# Mutating a nanobody against a TIGR01244 family protein

The target was a TIGR01244 family protein from Sphingomonadales.

Target sequence: MTICKHLSPNLAVRPQLGPAEIGELAAQGFKGIINARPDDEEPGQPKSSELEAEANRHGLAYTHIPVIPGQATPDDGIRFAEALRQCDGKVISFCRSGARAASLWELAGKPQ

Starting nanobody, numbered sequentially along the chain: QVQLQESGGGLVQPGGSLRLSCAASGSISSYLLVGWYRQPPGKQREWVATINSVDLLFYADSVKGRFAISRDNAKNTVYLQMNDLKPEDTAVYYCNARNLRTSSWGQGTQVTVSS

Computed backbone of the complex, before any changes:
Amino acid sequence: MTICKHLSPNLAVRPQLGPAEIGELAAQGFKGIINARPDDEEPGQPKSSELEAEANRHGLAYTHIPVIPGQATPDDGIRFAEALRQCDGKVISFCRSGARAASLWELAGKPQ
Amino acid sequence: QVQLQESGGGLVQPGGSLRLSCAASGSISSYLLVGWYRQPPGKQREWVATINSVDLLFYADSVKGRFAISRDNAKNTVYLQMNDLKPEDTAVYYCNARNLRTSSWGQGTQVTVSS
């Protein structure tokens, strides 16, 4: 079940995306994706490069900010805030559960 | 652009404590990220601690439980309380204030932990 949590009018967070879901997100009006998950955290995890290619196919911005749990840095927060600023519209961010994505948003000062 | 001035560095024995201060020339409460970095001898500058615009606190793993960042908005000052200091904490400590497009650095204050 794909459940997302809306943290602001322009940001939702959720668990891991699959490539097949990216077209649906584009149809829902999302303009960008922020992947906070390092590659190879578990078997069967889609590669960031595969998700990026699919996002590009649908005209979505894609940013990869890999964060080891509990180890986000100020640079990651700045990158997250900049990725949000550069999207003219709704962004969805993900990691395994969505928690790291939410932590990046908090680190960035909870931008709207 | 805010100007930042660190103070409070010095020579201290292992296990000792120091409190660093970073005085700002203007309001620091509106900056996205305000915090401390350090540059150990012969190494690249590394992040230490951050307080953000909504007063959330973040620490590098190497200092968690030993260092505490705080802010006094009335004095436009950020502090770093450093406890249980170790030789590997020896570095020049820099204060930094950041927004998306701007980054201001202090001149640094030397902390030396040596027996």

All structures and outcomes here were computed, and none has been verified in the lab.

## 1. L32M

The first mutant, L32M in CDR1, was predicted to bind more tightly than the starting nanobody. Leucine had rested against target A108 alone, whereas methionine kept that contact and also reached target I78 and A81. Its longer, flexible side chain probably let it span these nonpolar residues on two helical stretches. This mutant became the current lead.

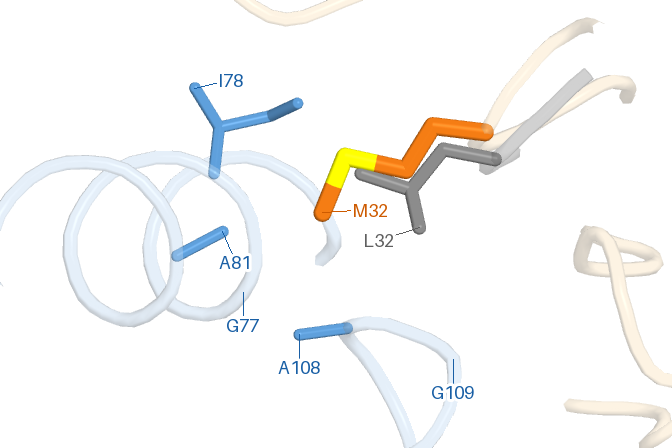
L32M near target I78, A81 and A108, with the old side chain in gray, the new one in orange and target residues in blue. Here and below, any dashes link polar atoms that lie close in one sampled model; the text counts only contacts that most of the models share.

## 2. M32W and V54S

Pairing M32W with the CDR2 mutation V54S was expected to reduce affinity sharply. No reliable bound arrangement emerged. In the current lead, M32 lay against target I78, A81 and A108, and V54 against target G109. Tryptophan may have been too bulky for the first site, or serine too small and polar for the second. Neither was kept.

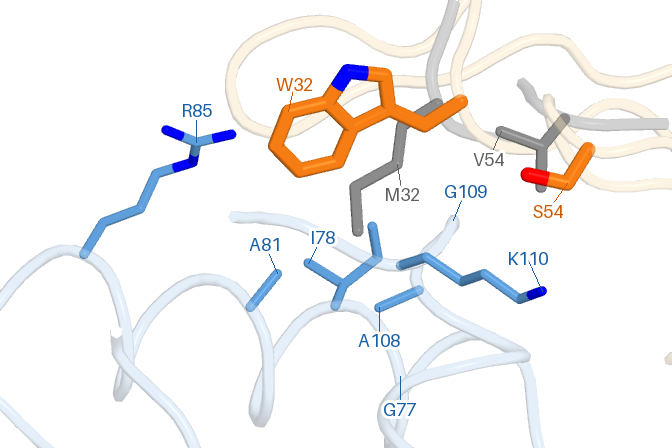
M32W and V54S, shown with target I78, A81, A108 and G109.

## 3. V54I

With V54I, the modelled interaction got stronger. Valine had touched only G109 in the target loop, while isoleucine extended to K110 as well. Lysine has a long hydrocarbon stem beneath its charged tip, so one extra carbon on the binder plausibly added nonpolar packing there. The current lead now carried M32 and I54.

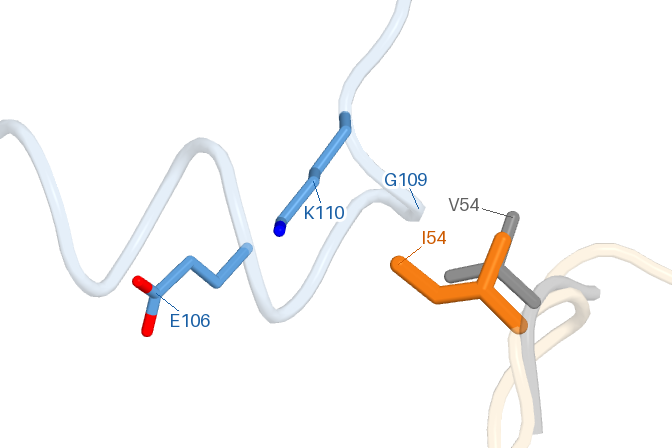
V54I beside target E106, G109 and K110.

## 4. N52Y and R98K

N52Y in CDR2 together with R98K in CDR3 was predicted to diminish binding greatly. The mutant could not be placed on the target with confidence. N52 had hydrogen bonded to the backbone of target E106 and L107, a job that a much larger tyrosine would struggle to do from the same spot. R98 had formed a salt bridge with target D75, and lysine preserves the charge but changes its reach and geometry. Their effects could not be separated, and both were dropped.

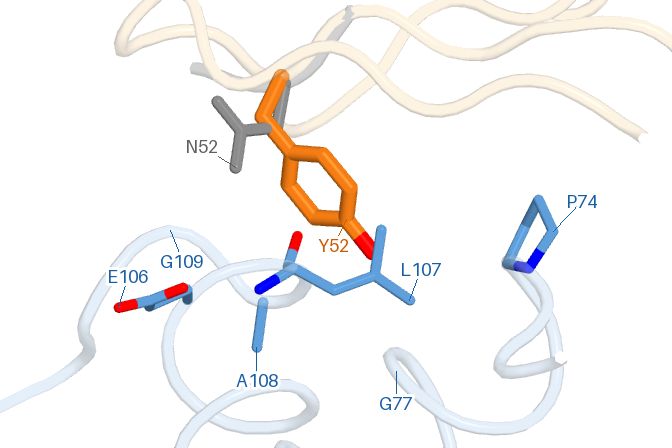
N52Y near target E106, L107 and A108, with the mutant laid onto the earlier design's pose.

## 5. L33F

The CDR1 mutation L33F left predicted affinity about where it was. Phenylalanine covered the same target residues as leucine: P74, I78 and L107. Elsewhere, binder W47 gained contact with target T73 and binder T50 with P74, while binder L100 picked up I78 and let go of R85. The nonpolar patch apparently accepted either side chain, and the current lead stayed as it was.

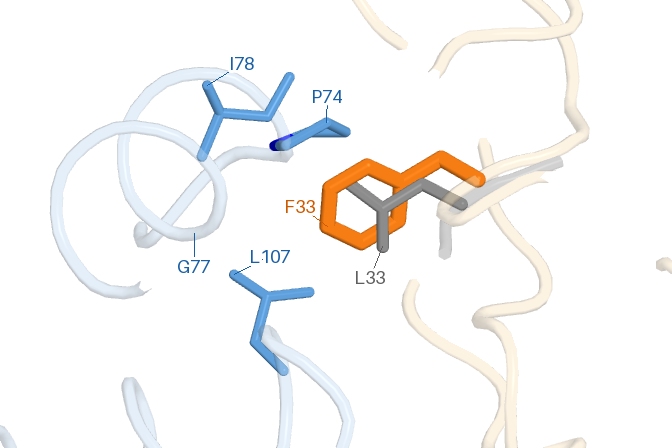
L33F with target P74, G77, I78 and L107.

## 6. L56W and R101H

Combining L56W in CDR2 with R101H in CDR3 gave a mutant that was inferior by the score. Tryptophan retained leucine's contact with target E106 and added K110. Histidine removed a positive charge from the vicinity of target R85 but only grazed E82. Broader contact and less charge repulsion would normally sound helpful, so the contacts did not explain the loss. Both mutations were discarded.

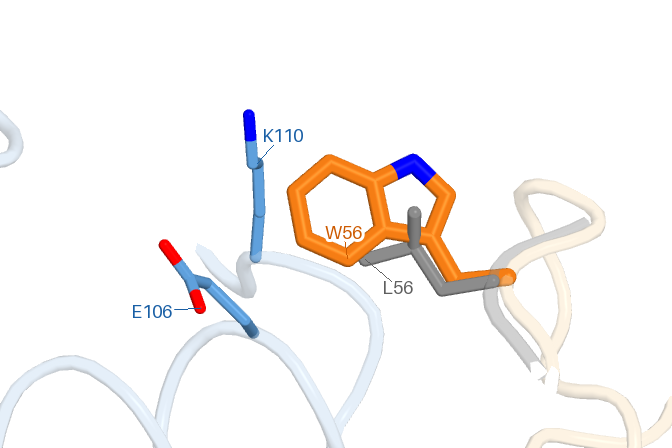
L56W next to target E106 and K110.

## 7. F58T and L100G

The modelled interaction became much weaker with F58T in CDR2 and L100G in CDR3. No dependable pose was found. F58 had leaned on target L107, and L100 had lain along the target helix at A81, E82 and R85. Shrinking both side chains presumably removed nonpolar support from two parts of the interface at once, and glycine may also have loosened CDR3. The current lead was retained.

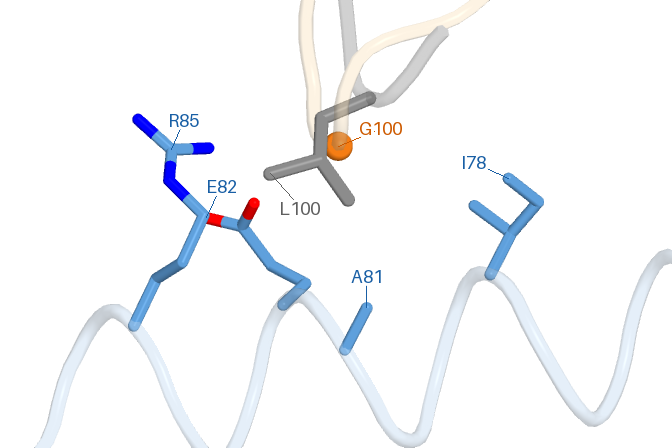
L100G with target I78, A81, E82 and R85.

## 8. L33F and S103N

L33F, this time accompanied by S103N in CDR3, was expected to enhance affinity. F33 kept leucine's contacts with target P74, I78 and L107 and added G77, where the lack of a side chain can leave room for a ring. Binder W47, T50 and L100 shifted their contacts as in mutant 5, and binder L56 eased away from target E106.

Neither serine nor asparagine at 103 made steady contact with the target, so any contribution was probably indirect. Since L33F alone had been neutral, the gain could not be credited simply to the ring. Both mutations joined M32 and I54 in the current lead.

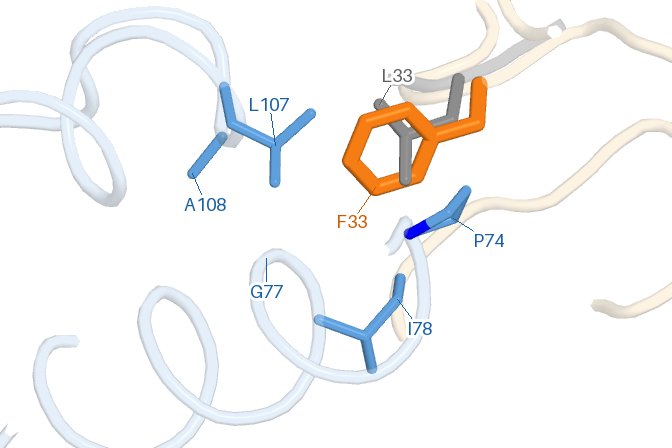
L33F alongside target P74, G77, I78 and L107.

## 9. I54F

On its own, I54F was predicted to make the nanobody bind far more weakly. Phenylalanine touched target G109 and K110 just as isoleucine had, so a change of partners could not account for the drop. A broad, rigid ring may fit this loop less well than a compact aliphatic group. I54 stayed.

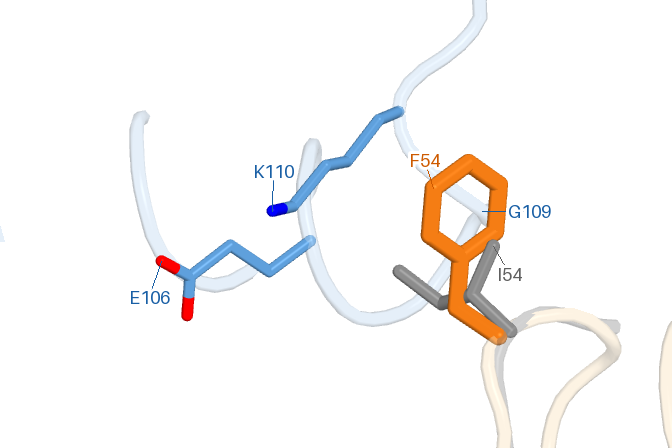
I54F against target E106, G109 and K110.

## 10. I54A and F58T

A large reduction in affinity was expected for I54A combined with F58T. Alanine lost target K110 and hardly reached G109, while threonine only brushed L107, which F58 had rested against. Both smaller side chains seemed to leave gaps between CDR2 and the target. F58T had now appeared in two poorly scoring mutants, though never alone, and neither mutation was carried forward.

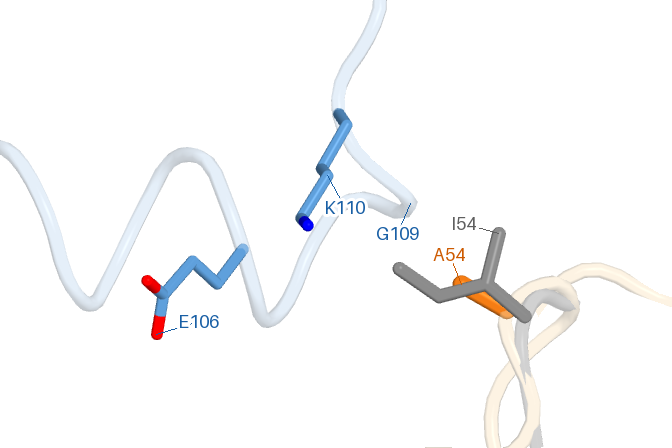
I54A with target E106, G109 and K110.

## 11. F33L

The reversion F33L made little difference to predicted binding. Leucine gave up target G77 but held P74, I78 and L107. Binder T50 lost P74, binder L100 traded I78 for R85, and binder L56 settled back onto E106, so losses and gains may have balanced. With N103 still present, this suggested again that the ring alone did not explain mutant 8. The current lead kept F33.

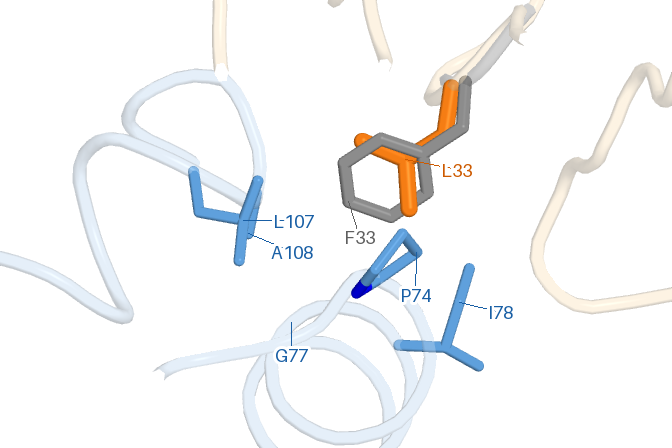
F33L among target P74, G77, I78 and L107.

## 12. R98L

R98L scored about level with the current lead. The salt bridge to target D75 disappeared, and leucine instead nestled against P74 and I78. Nonpolar packing apparently made up for the lost charge pair, so this position did not strictly need a positive residue. That also cast suspicion on N52Y in mutant 4, although lysine at 98 was never tested alone. R98 remained.

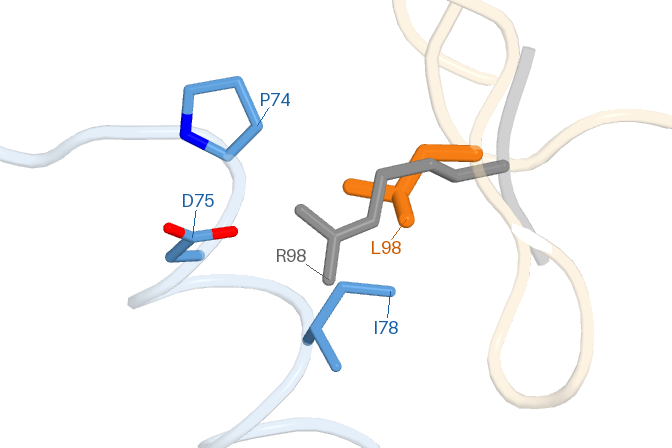
R98L near target P74, D75 and I78.

## 13. F33L and L56I

When F33L was paired with L56I, the modelled interaction got weaker. Isoleucine pressed against target E106, which L56 had only skimmed, but L33 lost both G77 and L107. Binder W47 also lost T73, binder T50 lost P74, and binder L100 swapped I78 for R85.

F33L alone had been neutral and had kept L107, so L56I or the combination was the likelier cause. Branching close to the backbone at 56 may have nudged the binder out of position. The pair was not kept.

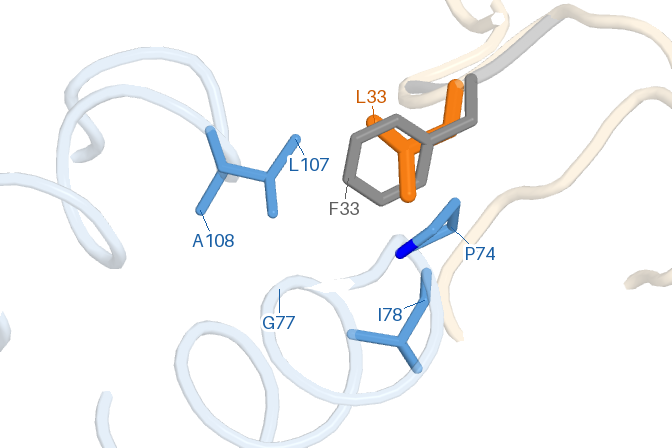
F33L shown with target P74, G77, I78 and L107.

## 14. I54L

Predicted affinity held roughly steady with I54L. Leucine reached the same target residues, G109 and K110, and nearby binder L56 regained its contact with E106. Moving the branch point of an equally large aliphatic side chain seemed to matter little here. The current lead kept isoleucine.

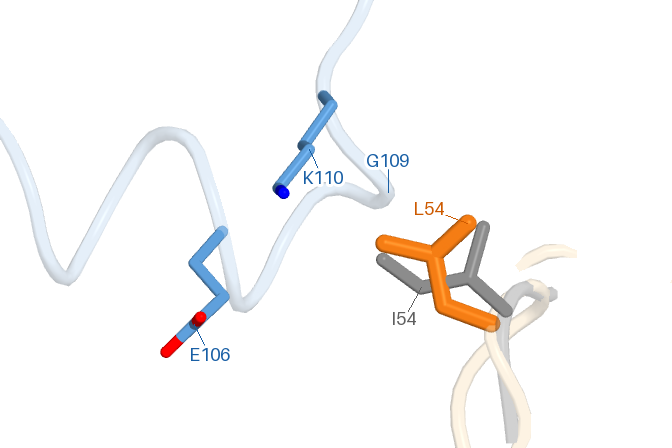
I54L beside target E106, G109 and K110.

## 15. M32W and I54Q

The double mutant M32W and I54Q was far inferior by the score. As in mutant 2, no trustworthy complex was obtained. Tryptophan replaced the methionine lying across target I78, A81 and A108, and glutamine put a polar amide where isoleucine had met G109 and K110. M32W was common to both mutants, which hinted at crowding, but each also had a polar residue at 54. Neither change was adopted.

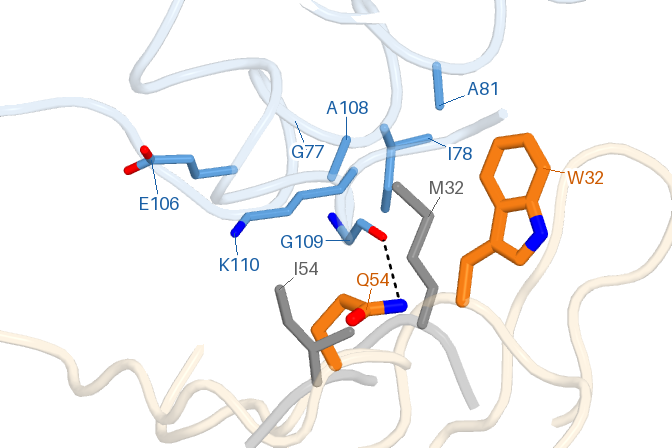
M32W and I54Q with target I78, A81, A108, G109 and K110.

## 16. I54H and L56V

Together, I54H and L56V were predicted to diminish binding severely. Histidine stayed on target G109 but lost K110, and the shorter valine had no steady contact where L56 had at least grazed E106. The ring at 54 recalled I54F, and the early branch at 56 recalled L56I, so either could have contributed. The current lead was unchanged.

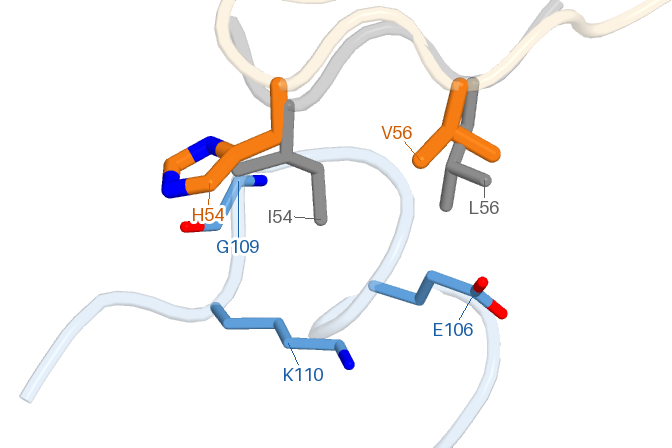
I54H and L56V near target E106, G109 and K110.

## 17. I54V

Returning to the original residue with I54V had no clear effect on expected affinity. Valine kept target G109 and lost K110, while binder L56 recovered its contact with E106, perhaps compensating. The advantage of isoleucine in mutant 3 therefore seemed to depend on the rest of the binder, which now included F33 and N103. I54 was retained.

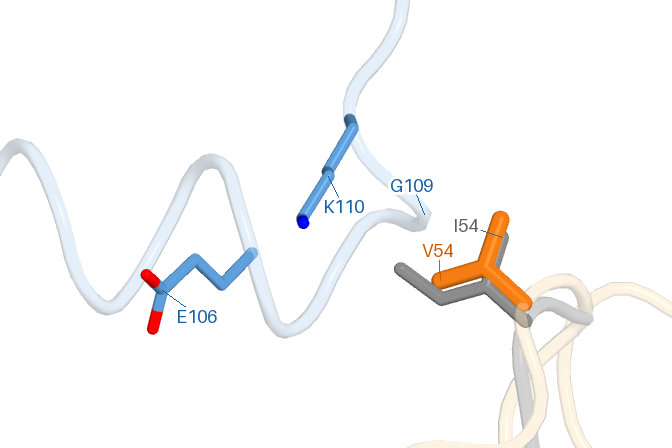
I54V with target E106, G109 and K110.

## 18. I54D

I54D was predicted to bind more weakly than the current lead. Aspartate touched target G109 but lost K110 and formed no salt bridge with it. Valine had lost the same contact without penalty, so the charge was the more likely problem. A carboxylate is costly to shield from water, and target E106 was also in the neighborhood. The mutation was dropped.

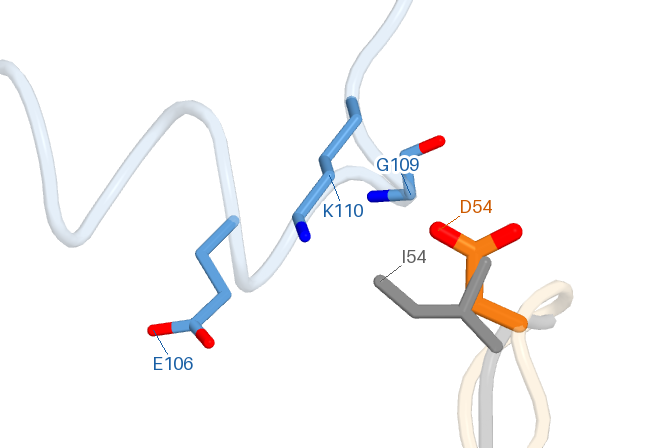
I54D next to target E106, G109 and K110.

## 19. M32F

With M32F, the modelled interaction got much weaker. This single mutation left no convincing bound pose. Methionine had fitted against target I78, A81 and A108, and a rigid ring probably could not adapt to that space. The result supported the idea that tryptophan had been harmful in mutants 2 and 15, and M32 stayed.

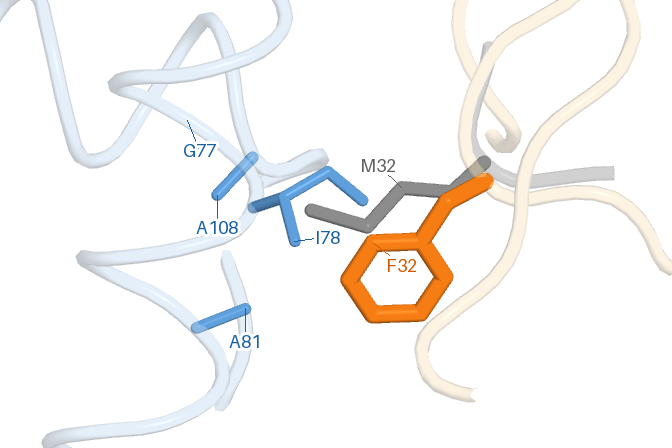
M32F with target G77, I78, A81 and A108.

## What this target wants from a binder

The best design overall was mutant 8, carrying L32M, L33F, V54I and S103N. It had a confidently modelled interface and was predicted to bind far more tightly than the starting nanobody.

Final sequence: QVQLQESGGGLVQPGGSLRLSCAASGSISSYMFVGWYRQPPGKQREWVATINSIDLLFYADSVKGRFAISRDNAKNTVYLQMNDLKPEDTAVYYCNARNLRTNSWGQGTQVTVSS

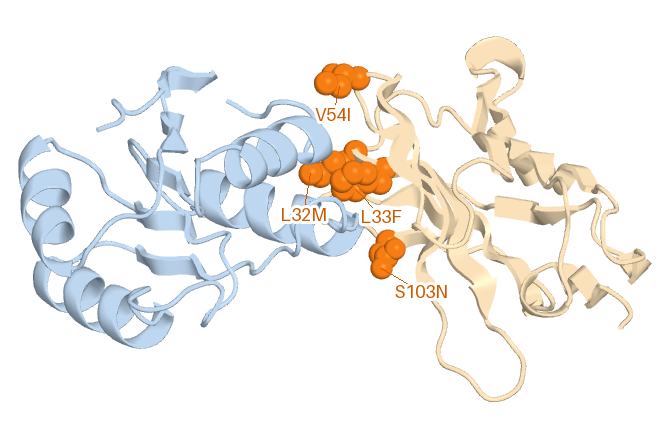
The whole final complex, with the target in pale blue, the binder in pale orange and side chains that differ from the start as orange spheres.

The predictions favored nonpolar side chains of the right shape on the target's helical patch of P74, G77, I78, A81, L107 and A108. Binder position 32 did best with flexible methionine, while 33 accepted leucine or phenylalanine. Binder W47 and T50, never mutated, added packing around P74. At the target's G109 and K110 loop, position 54 favored isoleucine, with leucine and valine comparable in the final background.

Position 98 could either pair with target D75 through arginine or cover P74 and I78 through leucine. The predictions also favored keeping binder N52 for its backbone hydrogen bonds, F58 on target L107, L100 along the helix at I78, A81 and E82, and leucine at 56, although these were only changed in pairs. N103 accompanied a predicted gain without a steady contact of its own, and binder R101 remained close to the like charge of target R85.

The clearest things to avoid, by these predictions, were an aromatic ring at 32 and phenylalanine or aspartate at 54. The double mutants also argued, less directly, against tiny or polar residues at 54, a bulky one at 52, and trimming 58 or 100.